# Nanobody substitutions against the Fe2+/Zn2+ uptake regulation protein

Target, the Fe2+/Zn2+ uptake regulation protein: MWNVDEVLEKLKAKGYKLTSQRRAIIERLCGRKDHPTAEQLYNELKKDYPTISFATIYSTVQLLAELGYLQILTIDDKKSHFDPTPDMHAHFLCQGCGKLEDIEIIPEEAEKLKSLCAHRARIIEVFIYGLCPECDKG

Starting nanobody, numbered sequentially along the chain: QVKLEESGGGLVQAGGSLRLSCAASGSISGINIMGWFRQAPGKEREFVADILLSRDSAYYADSVKGRFTIYRDNYKNTVYLQMNSLKPEDTAVYYCNAIDEDSEEEYWGQGTQVTVSS

Computed backbone of the complex, before any changes:
């Protein structure tokens, strides 16, 4: 779990301007486990930040992803989801109902995945596609 | 004061193309984001695409990625939405939107109807 103040200090040190809207996006993402979309963030933030834009949300999310604080999940080809949990874990997408769940990868499994690549990996994404129990009724 | 004027809407068959234009005029020097939203009858207004003018960085709703392209004129404050491979579900009133993030001012056009027949 990243610390909001630490993220903000790193951004300032790299010369990025921290508008109230960009700070609000970063704060709203911290600790999220529900894999929000840009539309969800927009609707949540619009109440307090009437001029929030999708461009500002996407540019802020991309910055966090470049710095390693967030993954932009492409597992759901209908919508991009944001995962601010930097620790490696897998994601499951039910192809029947669209349910998106986190699946824990324990440290031993994570080290095995890293060892598959002779190069130093920056990002490892594990996507699992299938049917949840409700959709797998035969 | 900022005025947004949309044009280019109309009726088109599925699979066809349209190009929307939005011209901004007035006190436009602070506008840093321009884009498009749409609203179908009985539905909430939804994001389509916008562009961060300082970098020409375009962002798209997932439902239009690969089919729609937003871009601007280099020396006019006009933004275009090229809509290709149109589907009946793209039928909506399309609204131009402009934002000055520093002053927290937002502007909307009157909307232009796009109708895609099957």
């Amino acid at each position: 779990m990243w610390n909001v103040d630490e993220v903000l200090e790193k951004l300032k040190a790299k010369g990025y301007k921290l508008t109230s809207q960009r700070r609000a996006i970063i704060e709203r993402l911290c600790g999220r486990k529900d894999h929000p979309t840009a539309e969800q963030l927009y609707n949540e933030l619009k109440k307090d930040y009437p001029t929030i834009s999708f461009a500002t949300i996407y540019s802020t999310v991309q910055l966090l992803a470049e710095l390693g604080y967030l993954q932009i999940l492409t597992i759901d080809d209908k919508k991009s989801h944001f995962d601010p949990t930097p620790d490696m874990h897998a994601h499951f997408l039910c192809q029947g109902c669209g349910k998106l769940e986190d699946i824990e990868i324990i440290p031993e499994e994570a080290e095995k995945l890293k060892s598959l690549c002779a190069h130093r990996a920056r990002i490892i994404e594990v996507f699992i596609y299938g049917l949840c129990p409700e959709c797998d009724k035969g | 004061q900022v005025k947004l004027e949309e044009s280019g809407g109309g009726l088109v068959q599925a699979g066809g193309s349209l190009r929307l234009s939005c011209a901004a005029s007035g006190s436009i020097s602070g506008i840093n984001i321009m884009g498009w939203f749409r609203q179908a009858p009985g539905k909430e207004r939804e994001f389509v695409a916008d562009i961060l003018l300082s970098r020409d960085s375009a962002y798209y709703a997932d439902s239009v990625k690969g089919r729609f392209t937003i871009y601007r004129d280099n020396y006019k404050n006009t933004v275009y939405l090229q809509m290709n491979s149109l589907k009946p579900e793209d039928t909506a009133v399309y609204y131009c939107n402009a934002i000055d993030e520093d002053s927290e001012e937002e502007y909307w056009g009157q909307g232009t109807q796009v109708t895609v027949s099957s």

All structures and binding outcomes here come from prediction rather than measurement.

## CDR2 and the target helix around A55

Swapped into the starting design, I33->V and L52->Y greatly boost predicted binding. In CDR2, L52 has no stable contact, whereas Y52 lies against target A55, T56 and S59, plausibly because a broad ring suits these small side chains. In CDR1, V33 keeps target A55 but gives up S53. Binder R55 also gains a salt bridge to target E66. The substitutions share the credit, and this mutant becomes the working design.

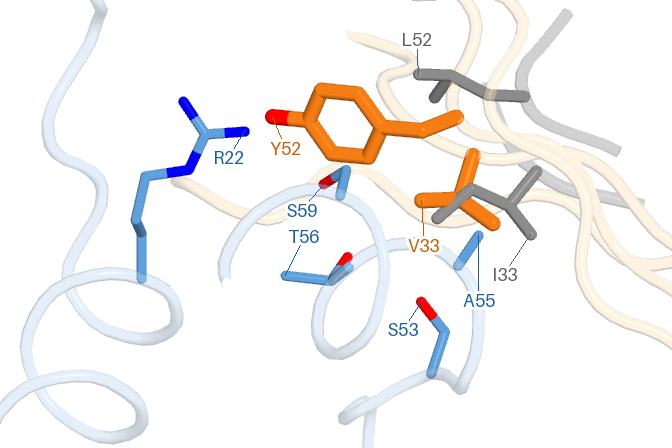
L52->Y and I33->V near target S53, A55, T56 and S59, with old side chains gray, new ones orange and target residues blue. Throughout, dashed lines are the polar contacts of just the one model drawn; the text follows the consensus of the predictions, so the two can differ.

With Y52->L and R55->L, predicted affinity falls. L52 only grazes the helix that tyrosine covers, and L55, also in CDR2, loses the arginine's contacts with target L63 and E66. Either loss could be responsible, and neither substitution is kept.

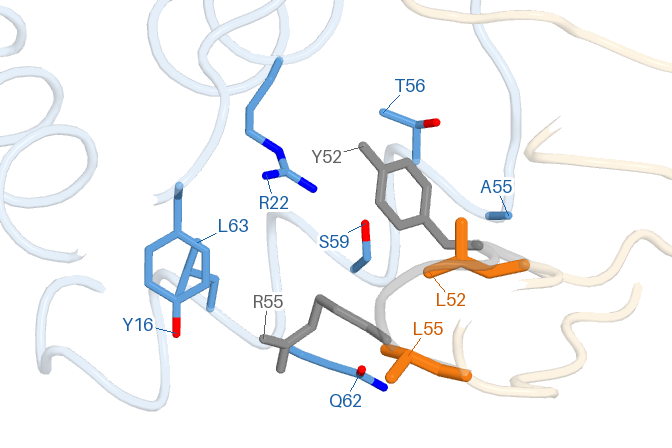
Y52->L and R55->L near target A55, T56, S59 and L63.

The R55->G, I99->E mutant is set against the working design, and its modelled binding is far inferior. No reliable pose emerges. Glycine removes the side chain reaching target L63 and E66, while glutamate puts a charge where I99, in CDR3, rests on target T51. Both may contribute.

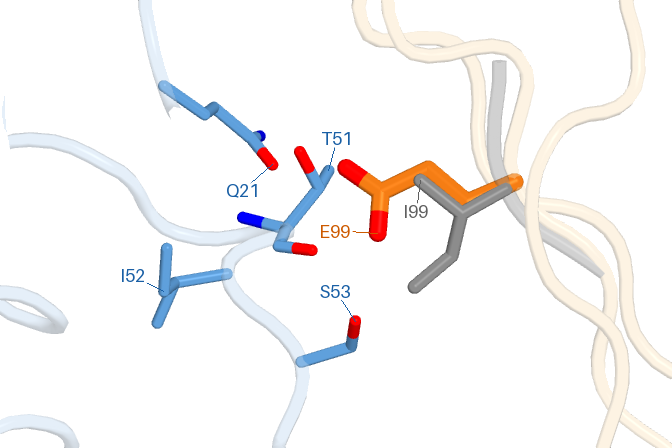
I99->E laid onto the earlier pose, near target Q21, T51, I52 and S53.

The predicted effect of Y52->F with E105->A is negative. F52 still covers target A55 and S59 but loses T56, hinting that the hydroxyl helps seat the ring. In CDR3, E105 only brushes target T51 and alanine has no lasting contact, so the ring is the likelier cause.

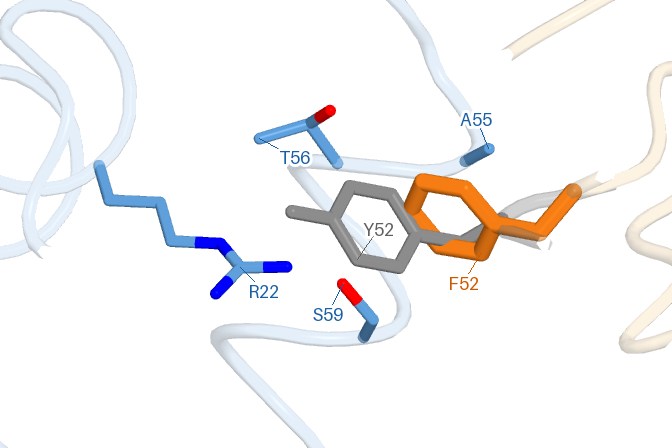
Y52->F near target R22, A55, T56 and S59.

Versus the working design, D50->T with Y59->L is predicted to bind much worse. In CDR2, D50 hydrogen-bonds to the backbone of target F54 and A55, as suits a carboxylate near the start of a helix. Y59 packs against target A38, F54 and Y58 and hydrogen-bonds to E39. The mutant loses these contacts and docks differently, with T50 skimming target S59 and L59 on target Q62 and L63.

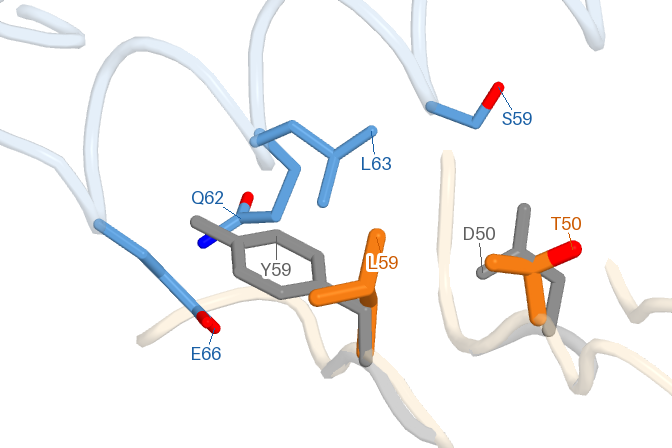
Y59->L and D50->T near target S59, Q62, L63 and E66, with the old binder laid onto the new pose.

## CDR3 and CDR2 across the target face

According to the prediction, the I99->V, D102->T mutant binds far more weakly than the working design. V99 still meets target T51, but neutral T102 cannot keep the aspartate's salt bridge to target K17. Binder Y52 and S57 also leave target S59, so the CDR3 changes may disturb the wider fit.

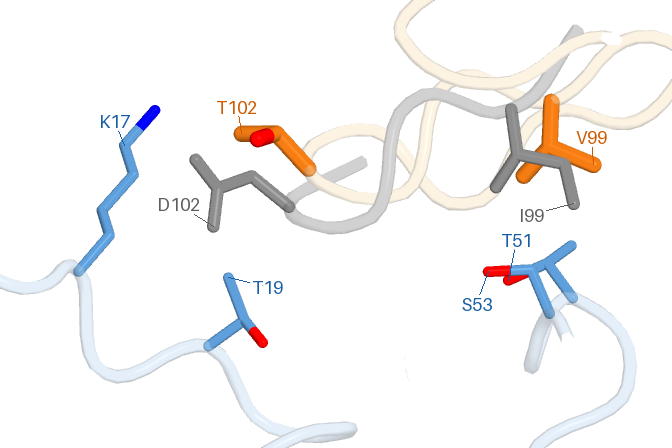
I99->V and D102->T near target K17, T19, T51 and S53.

Swapped into the working design, Y52->S and E106->S sharply impair modelled binding. Serine hardly reaches target A55, and neighbouring S57 loses target S59 and Q62. In CDR3, S106 sits closer to target T51 than glutamate does, which leaves the missing ring as the more plausible explanation.

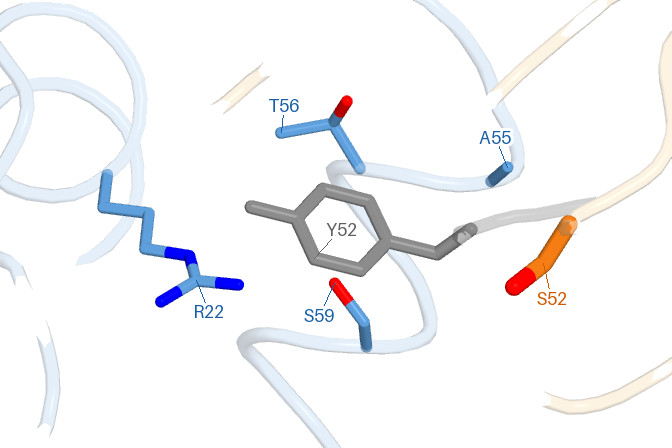
Y52->S near target R22, A55, T56 and S59.

With S57->R and E105->A, predicted affinity drops steeply. In CDR2, S57 fits against target S59 and hydrogen-bonds to Q62. Arginine holds neither contact and is probably too long for the space, as binder Y52 also slips off target T56 and S59. Position 105 stays marginal with either residue.

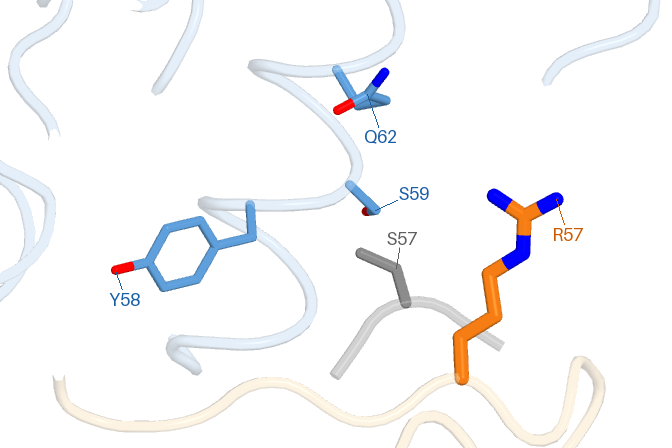
S57->R near target Y58, S59 and Q62.

The E101->I, E104->V mutant shows far poorer computed binding than the working design, with no dependable pose. In CDR3, E101 lies against target T19, Q21 and T56 and hydrogen-bonds to T56, while E104 hydrogen-bonds to target S20. Hydrocarbon side chains cannot make those bonds, which likely matters on so polar a patch.

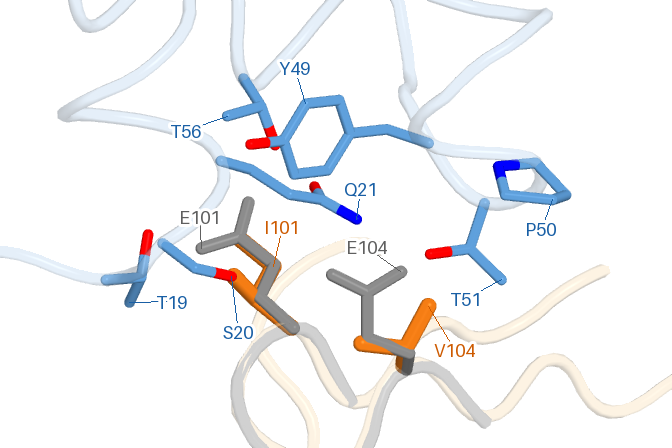
E101->I and E104->V laid onto the earlier pose, near target T19, S20, Q21 and T56.

The predicted effect of Y59->D with E104->K is strongly negative, and the complex cannot be modelled with confidence. Aspartate removes the ring from target F54 and Y58 and brings a like charge toward E39. Lysine reverses the charge beside target S20. Their effects cannot be separated.

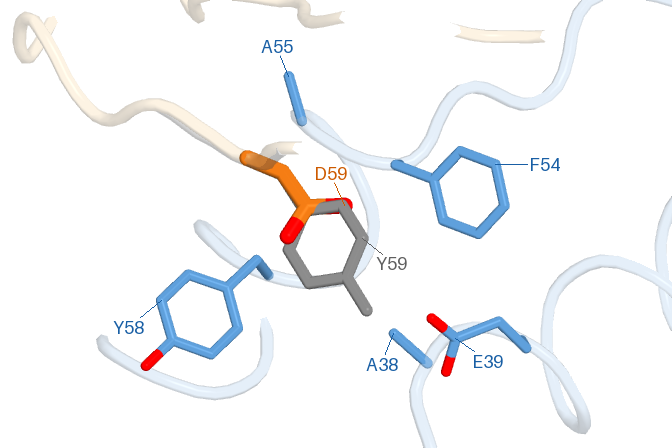
Y59->D laid onto the earlier pose, near target A38, E39, F54 and Y58.

## The rim near target Y16 and L63, and the adjoining loops

Versus the working design, I51->V with R55->D is predicted to bind about equally well. Position 51 of CDR2 only brushes target A55 either way. D55 trades target L63 and E66 for a hydrogen bond to S59, and binder Y52 gains contact with target R22. The E66 salt bridge thus appears replaceable. The working design is unchanged.

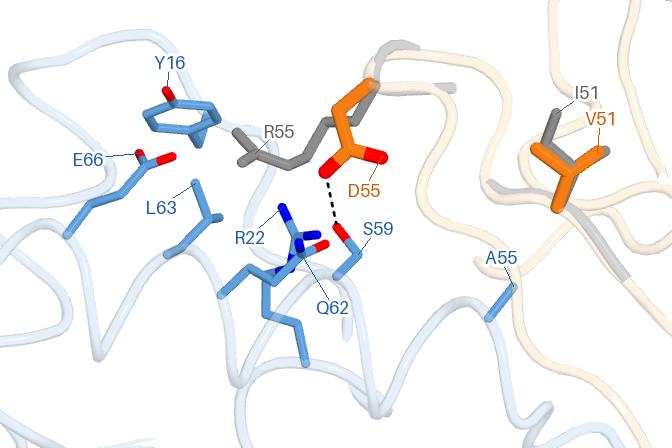
R55->D and I51->V near target R22, A55, S59, L63 and E66.

According to the prediction, the R55->L, E104->D mutant binds far worse. The shorter D104 hydrogen-bonds to target Q21 and T51 instead of S20, and the pose shifts. L55 finds no stable partner, and binder S57 loses target S59 and Q62. The shorter reach in CDR3 may pull CDR2 out of place.

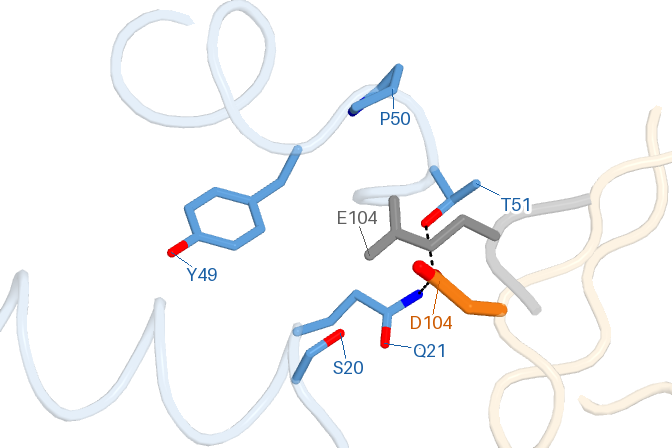
E104->D near target S20, Q21 and T51.

Swapped into the working design, N32->D and R55->L improve predicted binding. In CDR1, N32 has no regular partner, but D32 forms a salt bridge with target K17. L55 gives up target E66 and nestles against Y16 and L63, a hydrophobic match. It lacks these contacts in both earlier R55->L mutants, so its value seems to depend on the surrounding fit. Both substitutions enter the working design.

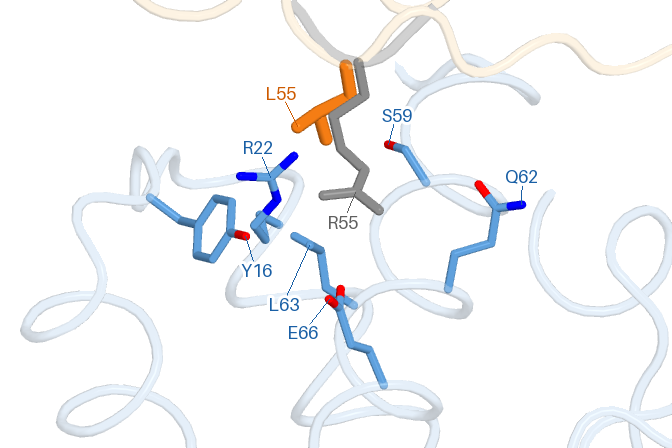
R55->L near target Y16, L63 and E66.

With D50->S and E101->Y, predicted affinity falls heavily and no credible pose remains. Both carboxylates go: the one bonded to the backbone of target F54 and A55, and the one bonded to target T56. Serine may be too short and tyrosine too bulky to stand in.

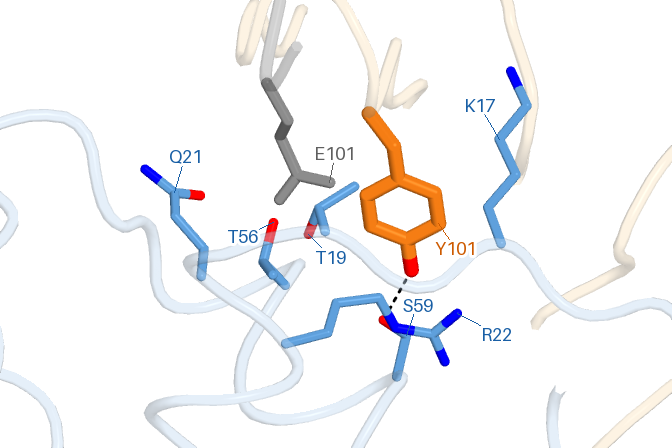
E101->Y near target T19, Q21, R22 and T56.

The V33->E, L55->V mutant is far inferior to the working design in modelled binding, again without a trustworthy pose. Glutamate introduces a charge where V33 packs against target S53 and A55, and the shorter V55 may not reach target Y16 and L63. Either could explain the result.

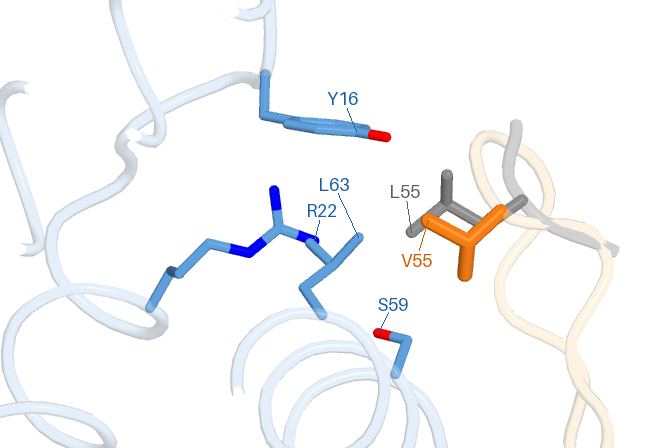
L55->V laid onto the earlier pose, near target Y16, R22, S59 and L63.

## What the target wants

The best design carries N32->D, I33->V, L52->Y and R55->L. It is predicted to bind far better than the starting nanobody, with moderate confidence in its interface.

Final sequence: QVKLEESGGGLVQAGGSLRLSCAASGSISGIDVMGWFRQAPGKEREFVADIYLSLDSAYYADSVKGRFTIYRDNYKNTVYLQMNSLKPEDTAVYYCNAIDEDSEEEYWGQGTQVTVSS

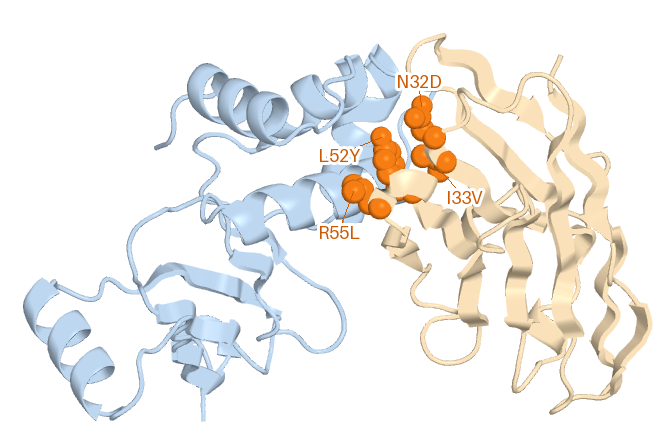
The final complex, with the target pale blue, the binder pale orange and side chains that differ from the start as orange spheres.

Because substitutions come in pairs, single-position preferences are inferences. On the target helix from F54 to L63, the predictions favor aspartate at binder position 50 for backbone hydrogen bonds, tyrosine at 52 over target A55, T56 and S59, and a small polar serine at 57. Binder Y59 and framework F47 supply aromatic packing on target F54, while nonpolar V33 and I99 cover target A55 and T51, respectively.

Around target K17 to Q21, the predictions favor acidic residues: binder D32 and D102 for salt bridges to K17, and full-length glutamates at 101 and 104 for hydrogen bonds. Binder position 55 is more adaptable, with leucine against target Y16 and L63 in the best design.

The modelled outcomes argue against replacing either tyrosine, putting a long side chain at 57, adding charge at 33 or 99, or removing the acids at 50, 101, 102 and 104.